# Reworking a nanobody against ribonuclease VapC

The starting design is a nanobody modelled against a largely helical surface of ribonuclease VapC from Alphaproteobacteria. All effects on binding described here, like the structures themselves, come from computer prediction rather than experiment.

Target sequence: MSEGVFVDASALTAILLREPEANDLSSRLVGSQRRLTSAIALYETALAVASRKRVAVTESRSYALDLVHETAIDVIDVTAEVGRLAIDAHLRYGKGTGHPAQLNMGDCFAYACAKAHGVGLLYKGDDFAHTDLA

Starting nanobody: QVQLQESGGGLVQPGGSLRLSCAASGFVESIGNMYWVRQAPEKGLEWVSTIIGIIKMKYYKDSVKGRFTVSRDNAKNTLYLQMNSLKPEDAAQYYCAALAKEDGRPAQYRGQGTQVTVSS

Structure prediction before any mutation:
Amino acid sequence: MSEGVFVDASALTAILLREPEANDLSSRLVGSQRRLTSAIALYETALAVASRKRVAVTESRSYALDLVHETAIDVIDVTAEVGRLAIDAHLRYGKGTGHPAQLNMGDCFAYACAKAHGVGLLYKGDDFAHTDLA
Amino acid sequence: QVQLQESGGGLVQPGGSLRLSCAASGFVESIGNMYWVRQAPEKGLEWVSTIIGIIKMKYYKDSVKGRFTVSRDNAKNTLYLQMNSLKPEDAAQYYCAALAKEDGRPAQYRGQGTQVTVSS
Repeated sequence: MSEGVFVDASALTAILLREPEANDLSSRLVGSQRRLTSAIALYETALAVASRKRVAVTESRSYALDLVHETAIDVIDVTAEVGRLAIDAHLRYGKGTGHPAQLNMGDCFAYACAKAHGVGLLYKGDDFAHTDLA
Repeated sequence: QVQLQESGGGLVQPGGSLRLSCAASGFVESIGNMYWVRQAPEKGLEWVSTIIGIIKMKYYKDSVKGRFTVSRDNAKNTLYLQMNSLKPEDAAQYYCAALAKEDGRPAQYRGQGTQVTVSS
């Protein structure tokens, strides 16, 4: 059983949309001892799922909230400290800095939440692969 | 008090089948997710299979995919694991686990386990 993870919107979306990565991401999600996400990740997930499935955002929100409930993910606060850490993440890894990580805003907040809580990241693809949370 | 009770373990020959059951009781809120883990002697806990009910998806460890089938009777809060084509490496103590919420916070529960032995 792995320690804790912050669950990024890319992982939540992949699971809900049954993308090719969903089986691996789901097994790693339930295998973690502590699972966190944030309101920003849920917002991103609801919009992405609504767009991809062509359904109302309220329906996508229900799917995202049901997944969070069924997998016992704790939705943590996005605090002023998290905001500061997200700016630090942008300065180090953000798009336009020349760093290969190329983190966008959502990525910076996911990174910041993980750092603030001392957990790893669960994500699809390689967006965080060039960070110290890879 | 949350209780998980596994049953259905036993001794079987290689190639045989067993069906494990896990009955859940005592939850204050609905049970969100139930899954199977196993532990062979001198090894850590190993995830085997899970079912996420709302999205109706089943997930399996690669080494059991195609041989094991997880299912859930939501009305009875009972999780099942049908194990076919059993191999000696499947021998382990099998535990049912559940993810639930207690007072709005995540909680994990695990039963006492049931022993699966595979020998010729």

Numbering runs sequentially along each chain, without an antibody scheme. In the binder's first loop, CDR1, Asn33 forms a backbone-to-backbone hydrogen bond with target Glu70. In CDR2, Ile52 and Ile54 meet the target helix carrying Asp66, Leu67 and Glu70, while Met57 and Tyr59 lie along the target's stretch from Arg18 to Ser26. CDR3 contributes Leu99, Lys101 and Pro106, and framework Trp47 rests on target Ser27.

Each trial makes one substitution in the incumbent, the best design so far.

## Trial 1: leucine 99 to threonine

Does a smaller, polar residue suit this spot?

Prediction: Computed binding goes down. Leu99 lies against target Arg35 and Thr71, whereas the threonine variant has no reliable placement. Leucine's longer hydrocarbon chain may be needed to cover that surface.

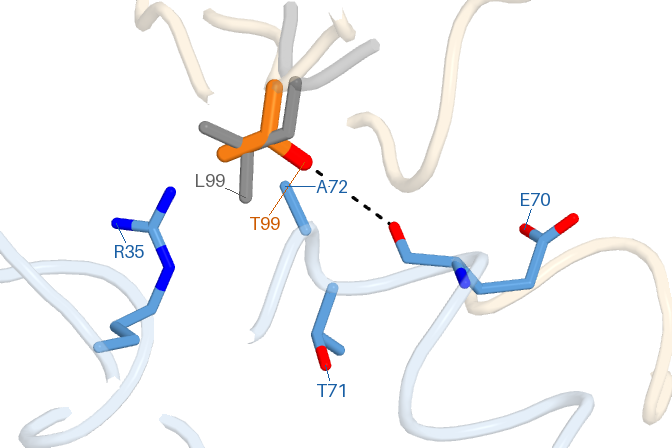
Leucine 99 to threonine near target Arg35 and Thr71, with the old side chain gray, the new one orange and target residues blue. Dashes in these pictures mark polar contacts in a single prediction; the text counts only contacts that most of the models share.

## Trial 2: asparagine 33 to aspartate

What happens when a similar shape carries a negative charge?

Prediction: The variant underperforms in silico. Asn33 touches target Thr71 besides bonding to Glu70, but aspartate leaves the binding arrangement uncertain. Repulsion from that glutamate is a plausible cause.

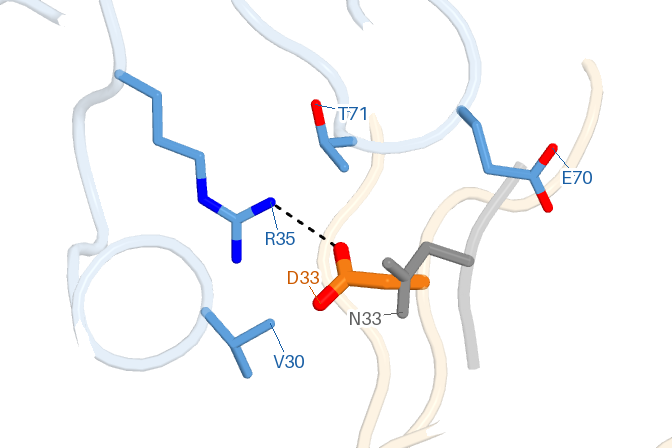
Asparagine 33 to aspartate beside target Glu70 and Thr71.

## Trial 3: lysine 101 to glutamate

How does CDR3 take a charge reversal?

Prediction: Computed binding falls. Lys101 leans on target His69; with glutamate, the model cannot settle on a complex. An acid may be unwelcome beside an already acidic helix.

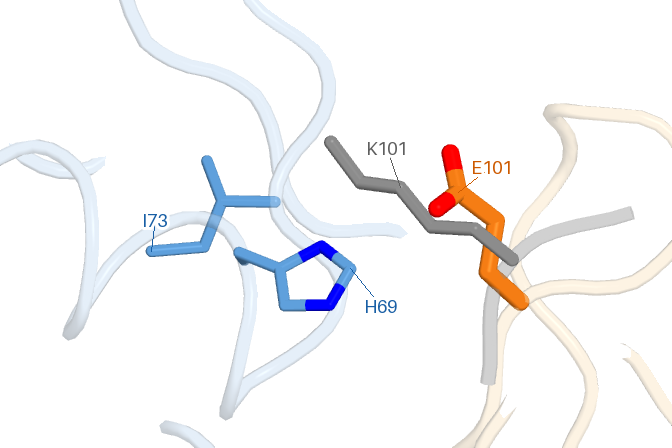
Lysine 101 to glutamate near target His69 and Ile73.

## Trial 4: isoleucine 52 to arginine

Is there room for a long, charged side chain?

Prediction: Arginine underperforms in silico. Ile52 makes a hydrophobic contact with target Leu67, and no dependable pose follows its replacement. Arginine is probably difficult to fit and costly to shield from water here.

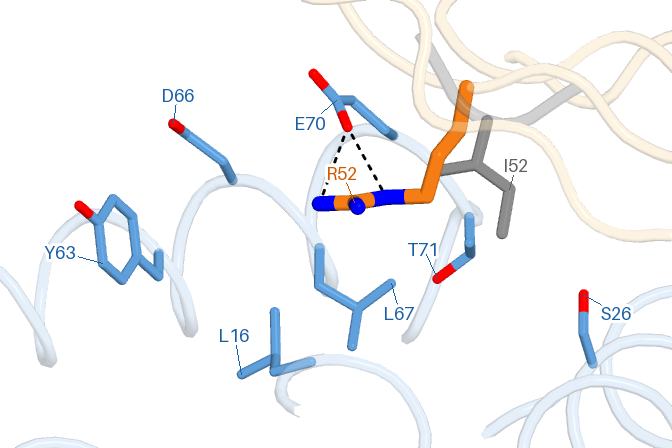
Isoleucine 52 to arginine among target Asp66, Leu67, Glu70 and Thr71.

## Trial 5: tyrosine 35 to valine

What comes of trading a ring for a short branch?

Prediction: Computed binding drops. Tyr35 only grazes target Val30, yet the valine variant cannot be placed with confidence. So light a contact does not explain the result.

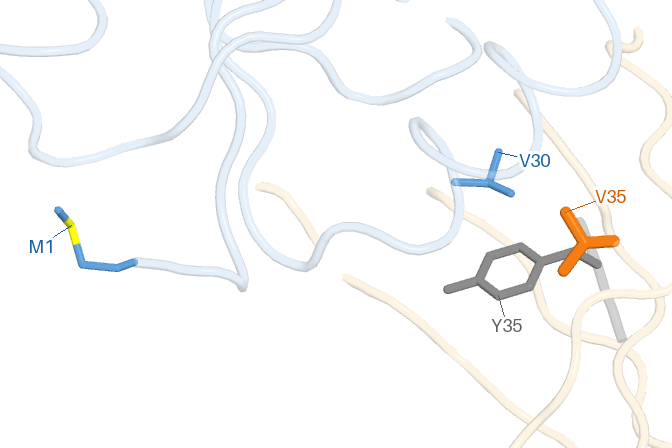
Tyrosine 35 to valine near target Met1 and Val30.

## Trial 6: asparagine 33 to histidine

Can a polar ring stand in for the amide?

Prediction: Histidine underperforms the incumbent in silico. Asparagine's contacts with target Glu70 and Thr71 give way to an uncertain pose. The ring may be too bulky where the backbones meet.

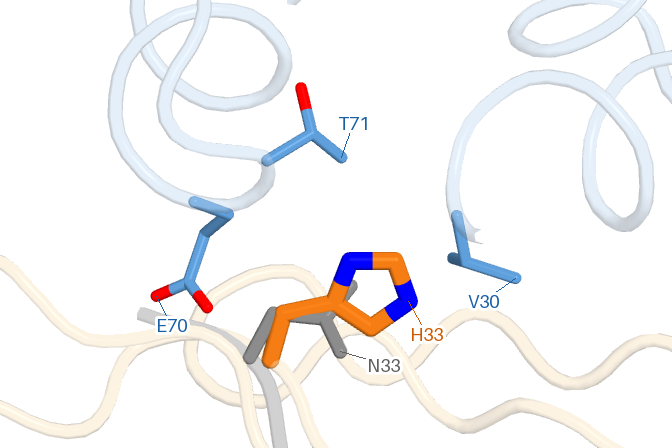
Asparagine 33 to histidine beside target Val30, Glu70 and Thr71.

## Trial 7: isoleucine 54 to lysine

How does a positive charge fare at this point in CDR2?

Prediction: Computed binding goes up, and this variant becomes the incumbent. Like isoleucine, Lys54 rests against target Asp66 and Glu70 and bonds to Glu70 through its own backbone. Its charge likely complements these acids better.

Elsewhere, binder Lys101 and Gln108 gain hydrogen bonds to the target backbone at Ile73 and Ser32, respectively, while binder Ile52 loses contact with target Leu67.

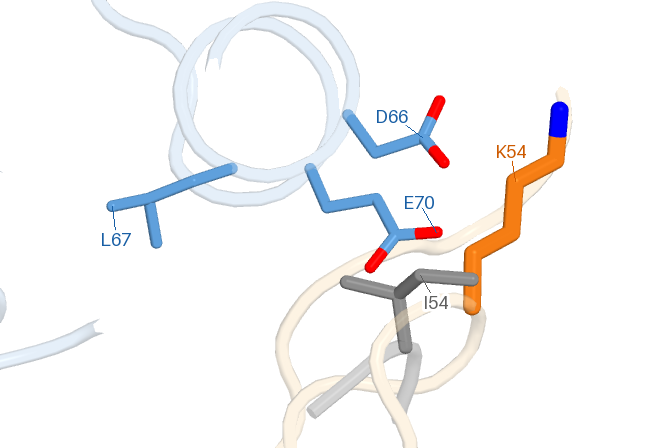
Isoleucine 54 to lysine beside target Asp66, Leu67 and Glu70.

## Trial 8: asparagine 33 to histidine, with Lys54

What does histidine do in the new incumbent?

Prediction: It again underperforms in silico. Asn33 still meets target Glu70 and Thr71, while histidine yields no trustworthy complex. Lys54 apparently does not relieve the suspected crowding.

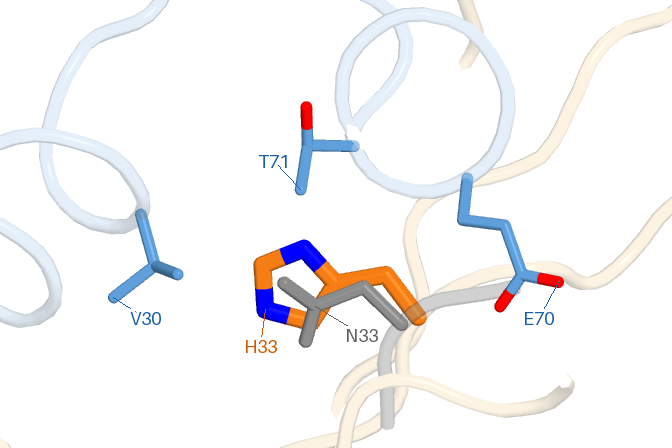
Asparagine 33 to histidine, with target Val30, Glu70 and Thr71 nearby.

## Trial 9: glutamine 108 to tryptophan

Does a large aromatic group suit the end of CDR3?

Prediction: Computed binding goes down sharply. Gln108 hydrogen-bonds to the backbone of target Ser32, whereas the tryptophan variant has no clear seat. A rigid double ring probably cannot reproduce the flexible amide's fit.

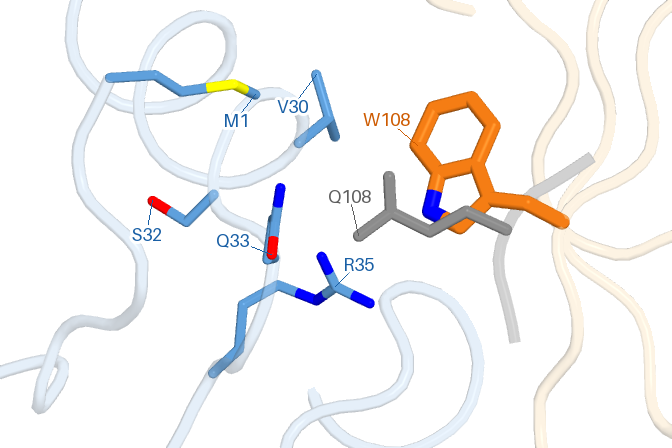
Glutamine 108 to tryptophan near target Val30, Ser32, Gln33 and Arg35.

## Trial 10: tyrosine 59 to histidine

Can one aromatic ring replace another?

Prediction: The substitution underperforms in silico. Tyr59 covers target Ala22, Asn23 and Ser26 and hydrogen-bonds to the backbone of Ile15. Histidine leaves the pose in doubt, perhaps because it is too short to do both jobs.

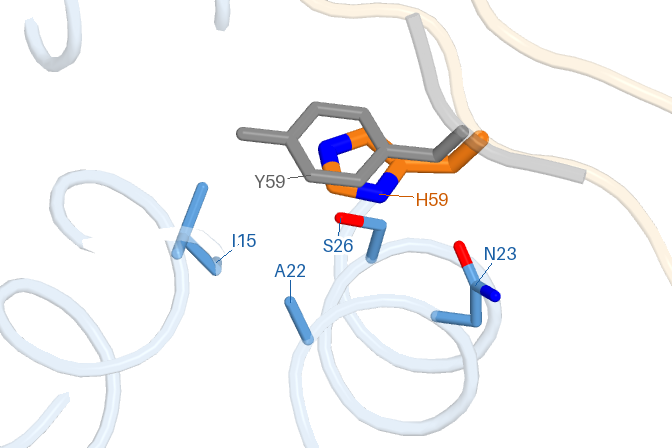
Tyrosine 59 to histidine among target Ile15, Ala22, Asn23 and Ser26.

## Trial 11: lysine 101 to serine

What if this side chain is short and neutral?

Prediction: Computed binding is about level, so the incumbent stays. Lys101 now touches target Ala72 and bonds to the Ile73 backbone; serine makes no lasting contact. Binder Gln108 gains a bond to the backbone of target Val30, while binder Lys54 loses target Asp66. Either lysine contributes little at 101, or the shifts offset each other.

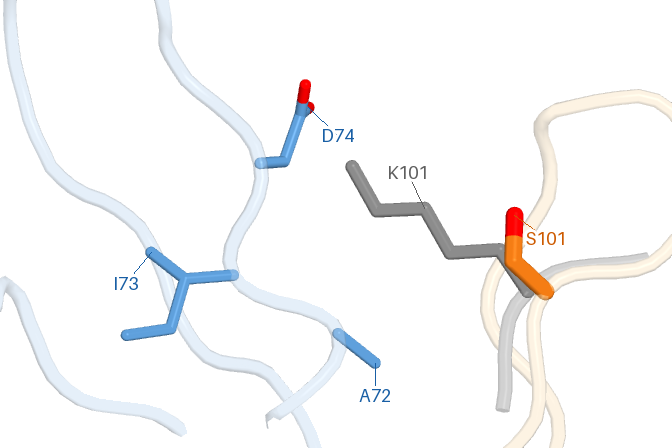
Lysine 101 to serine near target Ala72, Ile73 and Asp74.

## Trial 12: lysine 101 to tryptophan

How does a broad ring compare at the same position?

Prediction: Tryptophan outperforms lysine in silico and is carried forward. Trp101 spreads across target His69, Ala72 and Ile73, bonding to the backbone of His69 instead of Ile73. The wider coverage plausibly supplies what neither lysine nor serine offers. Meanwhile, binder Met57 reaches target Ile15, and binder Trp47 loses target Asn23.

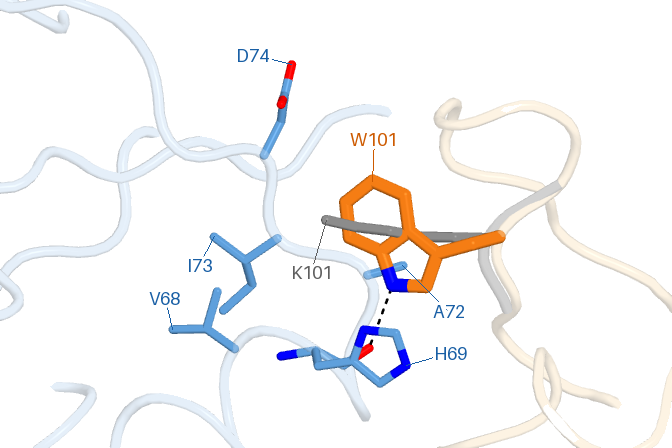
Lysine 101 to tryptophan beside target His69, Ala72 and Ile73.

## Trial 13: glutamate 29 to asparagine

Does removing a negative charge from CDR1 matter?

Prediction: Computed binding is essentially unchanged, and Glu29 stays. Neither residue engages the target consistently, which probably explains the indifference.

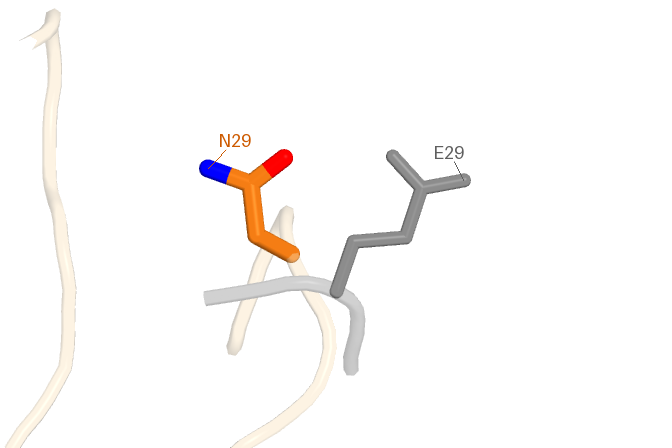
Glutamate 29 to asparagine, with no target residue close enough to draw.

## Trial 14: tyrosine 59 to arginine

What does a flexible, positive side chain do here?

Prediction: It underperforms by a wide margin in silico. Tyr59 nestles against target Ile15, Ala22, Asn23 and Ser26 while bonding to the Ile15 backbone. Arginine gives no convincing pose. Taken with histidine, this suggests that tyrosine's particular combination of ring and hydroxyl matters.

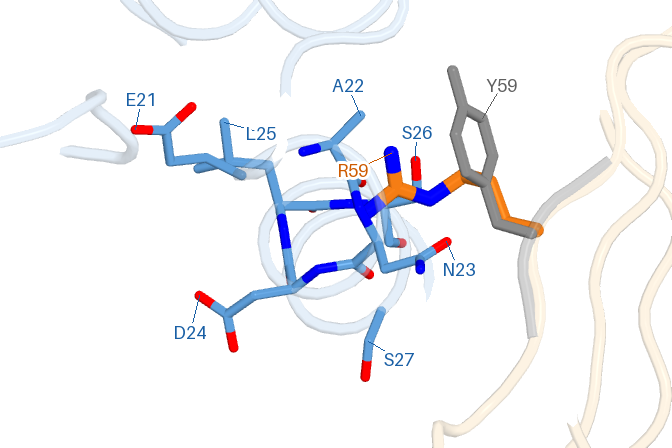
Tyrosine 59 to arginine, laid onto the incumbent's pose near target Ala22, Asn23 and Ser26.

## Trial 15: methionine 57 to leucine

Does branching make a difference between two hydrophobic residues?

Prediction: Computed binding rises, and leucine joins the incumbent. Met57 touches target Ile15, Leu16 and Arg18; Leu57 keeps only Ile15 and Arg18. New hydrogen bonds link the backbone of binder Lys56 to target Arg18, and binder Gln108 to the backbone of target Val30. The more compact leucine may let the loop sit better.

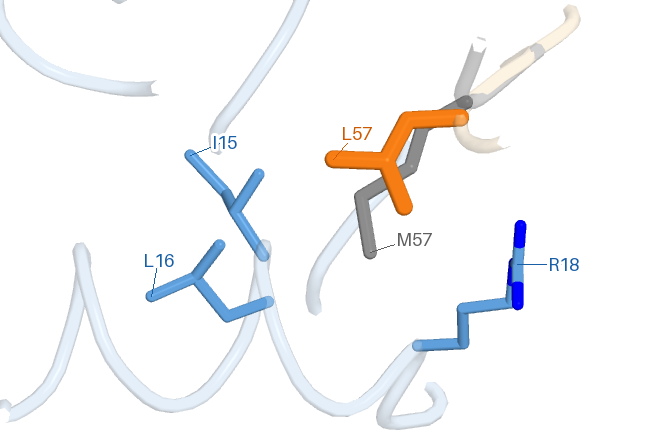
Methionine 57 to leucine beside target Ile15, Leu16 and Arg18.

## Trial 16: asparagine 33 to alanine

What happens with only a methyl group at this position?

Prediction: Alanine far outperforms asparagine in silico and is kept. The contact with target Thr71 disappears, but the backbone bond to Glu70 survives. Given the aspartate and histidine results, a small, neutral side chain seems to suit this close approach.

Binder Tyr59 picks up contact with target Ile15, and binder Gln108 exchanges its bond to target Ser32 for one to Arg35. Binder Trp101 loses a hydrogen bond to target His69, though it still bonds to that residue's backbone.

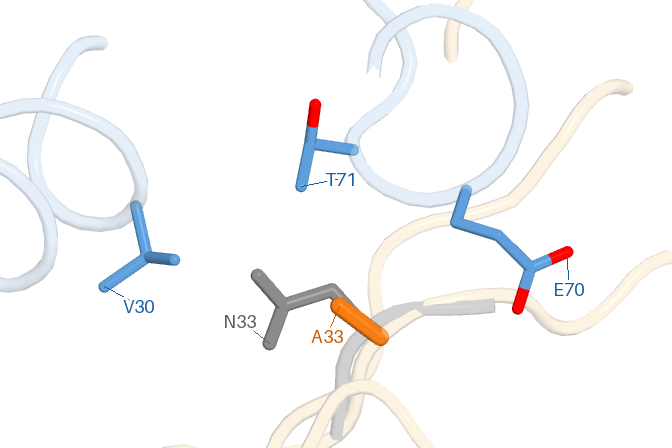
Asparagine 33 to alanine beside target Val30, Glu70 and Thr71.

## Trial 17: proline 106 to isoleucine

How does a branched chain compare with proline's ring?

Prediction: Computed binding goes down, so proline stays. Ile106 keeps proline's contact with target Ala72 and adds Asp74. Binder Lys54, Leu99 and Gln108 also gain interactions, with target Glu70, Ala72 and Gln33, respectively.

However, binder Leu57 loses target Ile15, Trp101 loses target Ile73, and Gln108 loses its bond to target Arg35. Proline's rigidity may preserve a better overall fit.

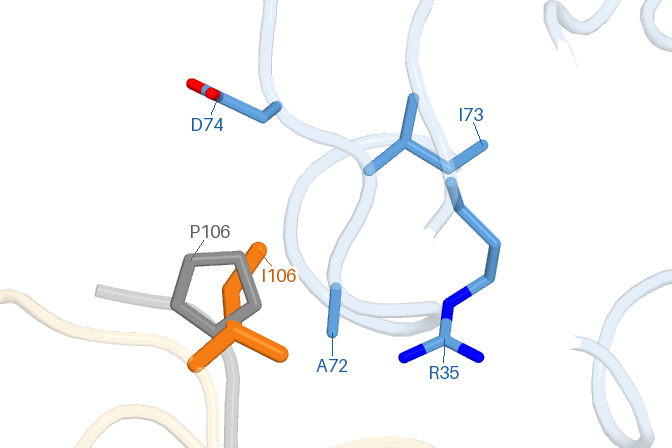
Proline 106 to isoleucine near target Ala72 and Asp74.

## The resulting design

The overall best comes from trial 16 and far outperforms the start in silico, with a confidently predicted interface. It combines isoleucine 54 to lysine, lysine 101 to tryptophan, methionine 57 to leucine and asparagine 33 to alanine.

Final nanobody: QVQLQESGGGLVQPGGSLRLSCAASGFVESIGAMYWVRQAPEKGLEWVSTIIGKIKLKYYKDSVKGRFTVSRDNAKNTLYLQMNSLKPEDAAQYYCAALAWEDGRPAQYRGQGTQVTVSS

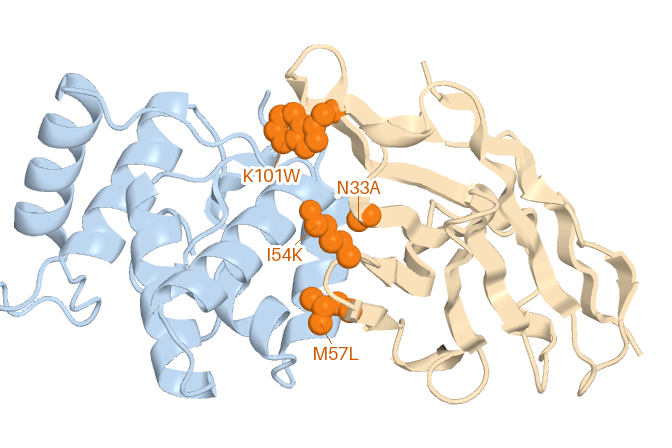
The final complex, with the target pale blue, the binder pale orange and the substituted side chains as orange spheres.

## What this target wants from a binder

Along the target's acidic helix, the predictions favor a small residue at binder position 33, where the backbones pair, and a positive one at 54, whose lysine forms a salt bridge with target Asp66 in the final model. They also favor a broad aromatic at 101, covering target His69, Ala72 and Ile73.

Around target Ile15 to Ser26, the preferred binder residues are a compact, hydrophobic Leu57 and Tyr59 with its ring and hydroxyl. The predictions further support keeping the binder's hydrophobic Ile52 and Leu99, aromatic Tyr35, rigid Pro106 and hydrogen-bonding Gln108.

They argue against acids at 33 or 101, histidine at 33 or 59, arginine at 52 and, most strongly, arginine at 59 or tryptophan at 108.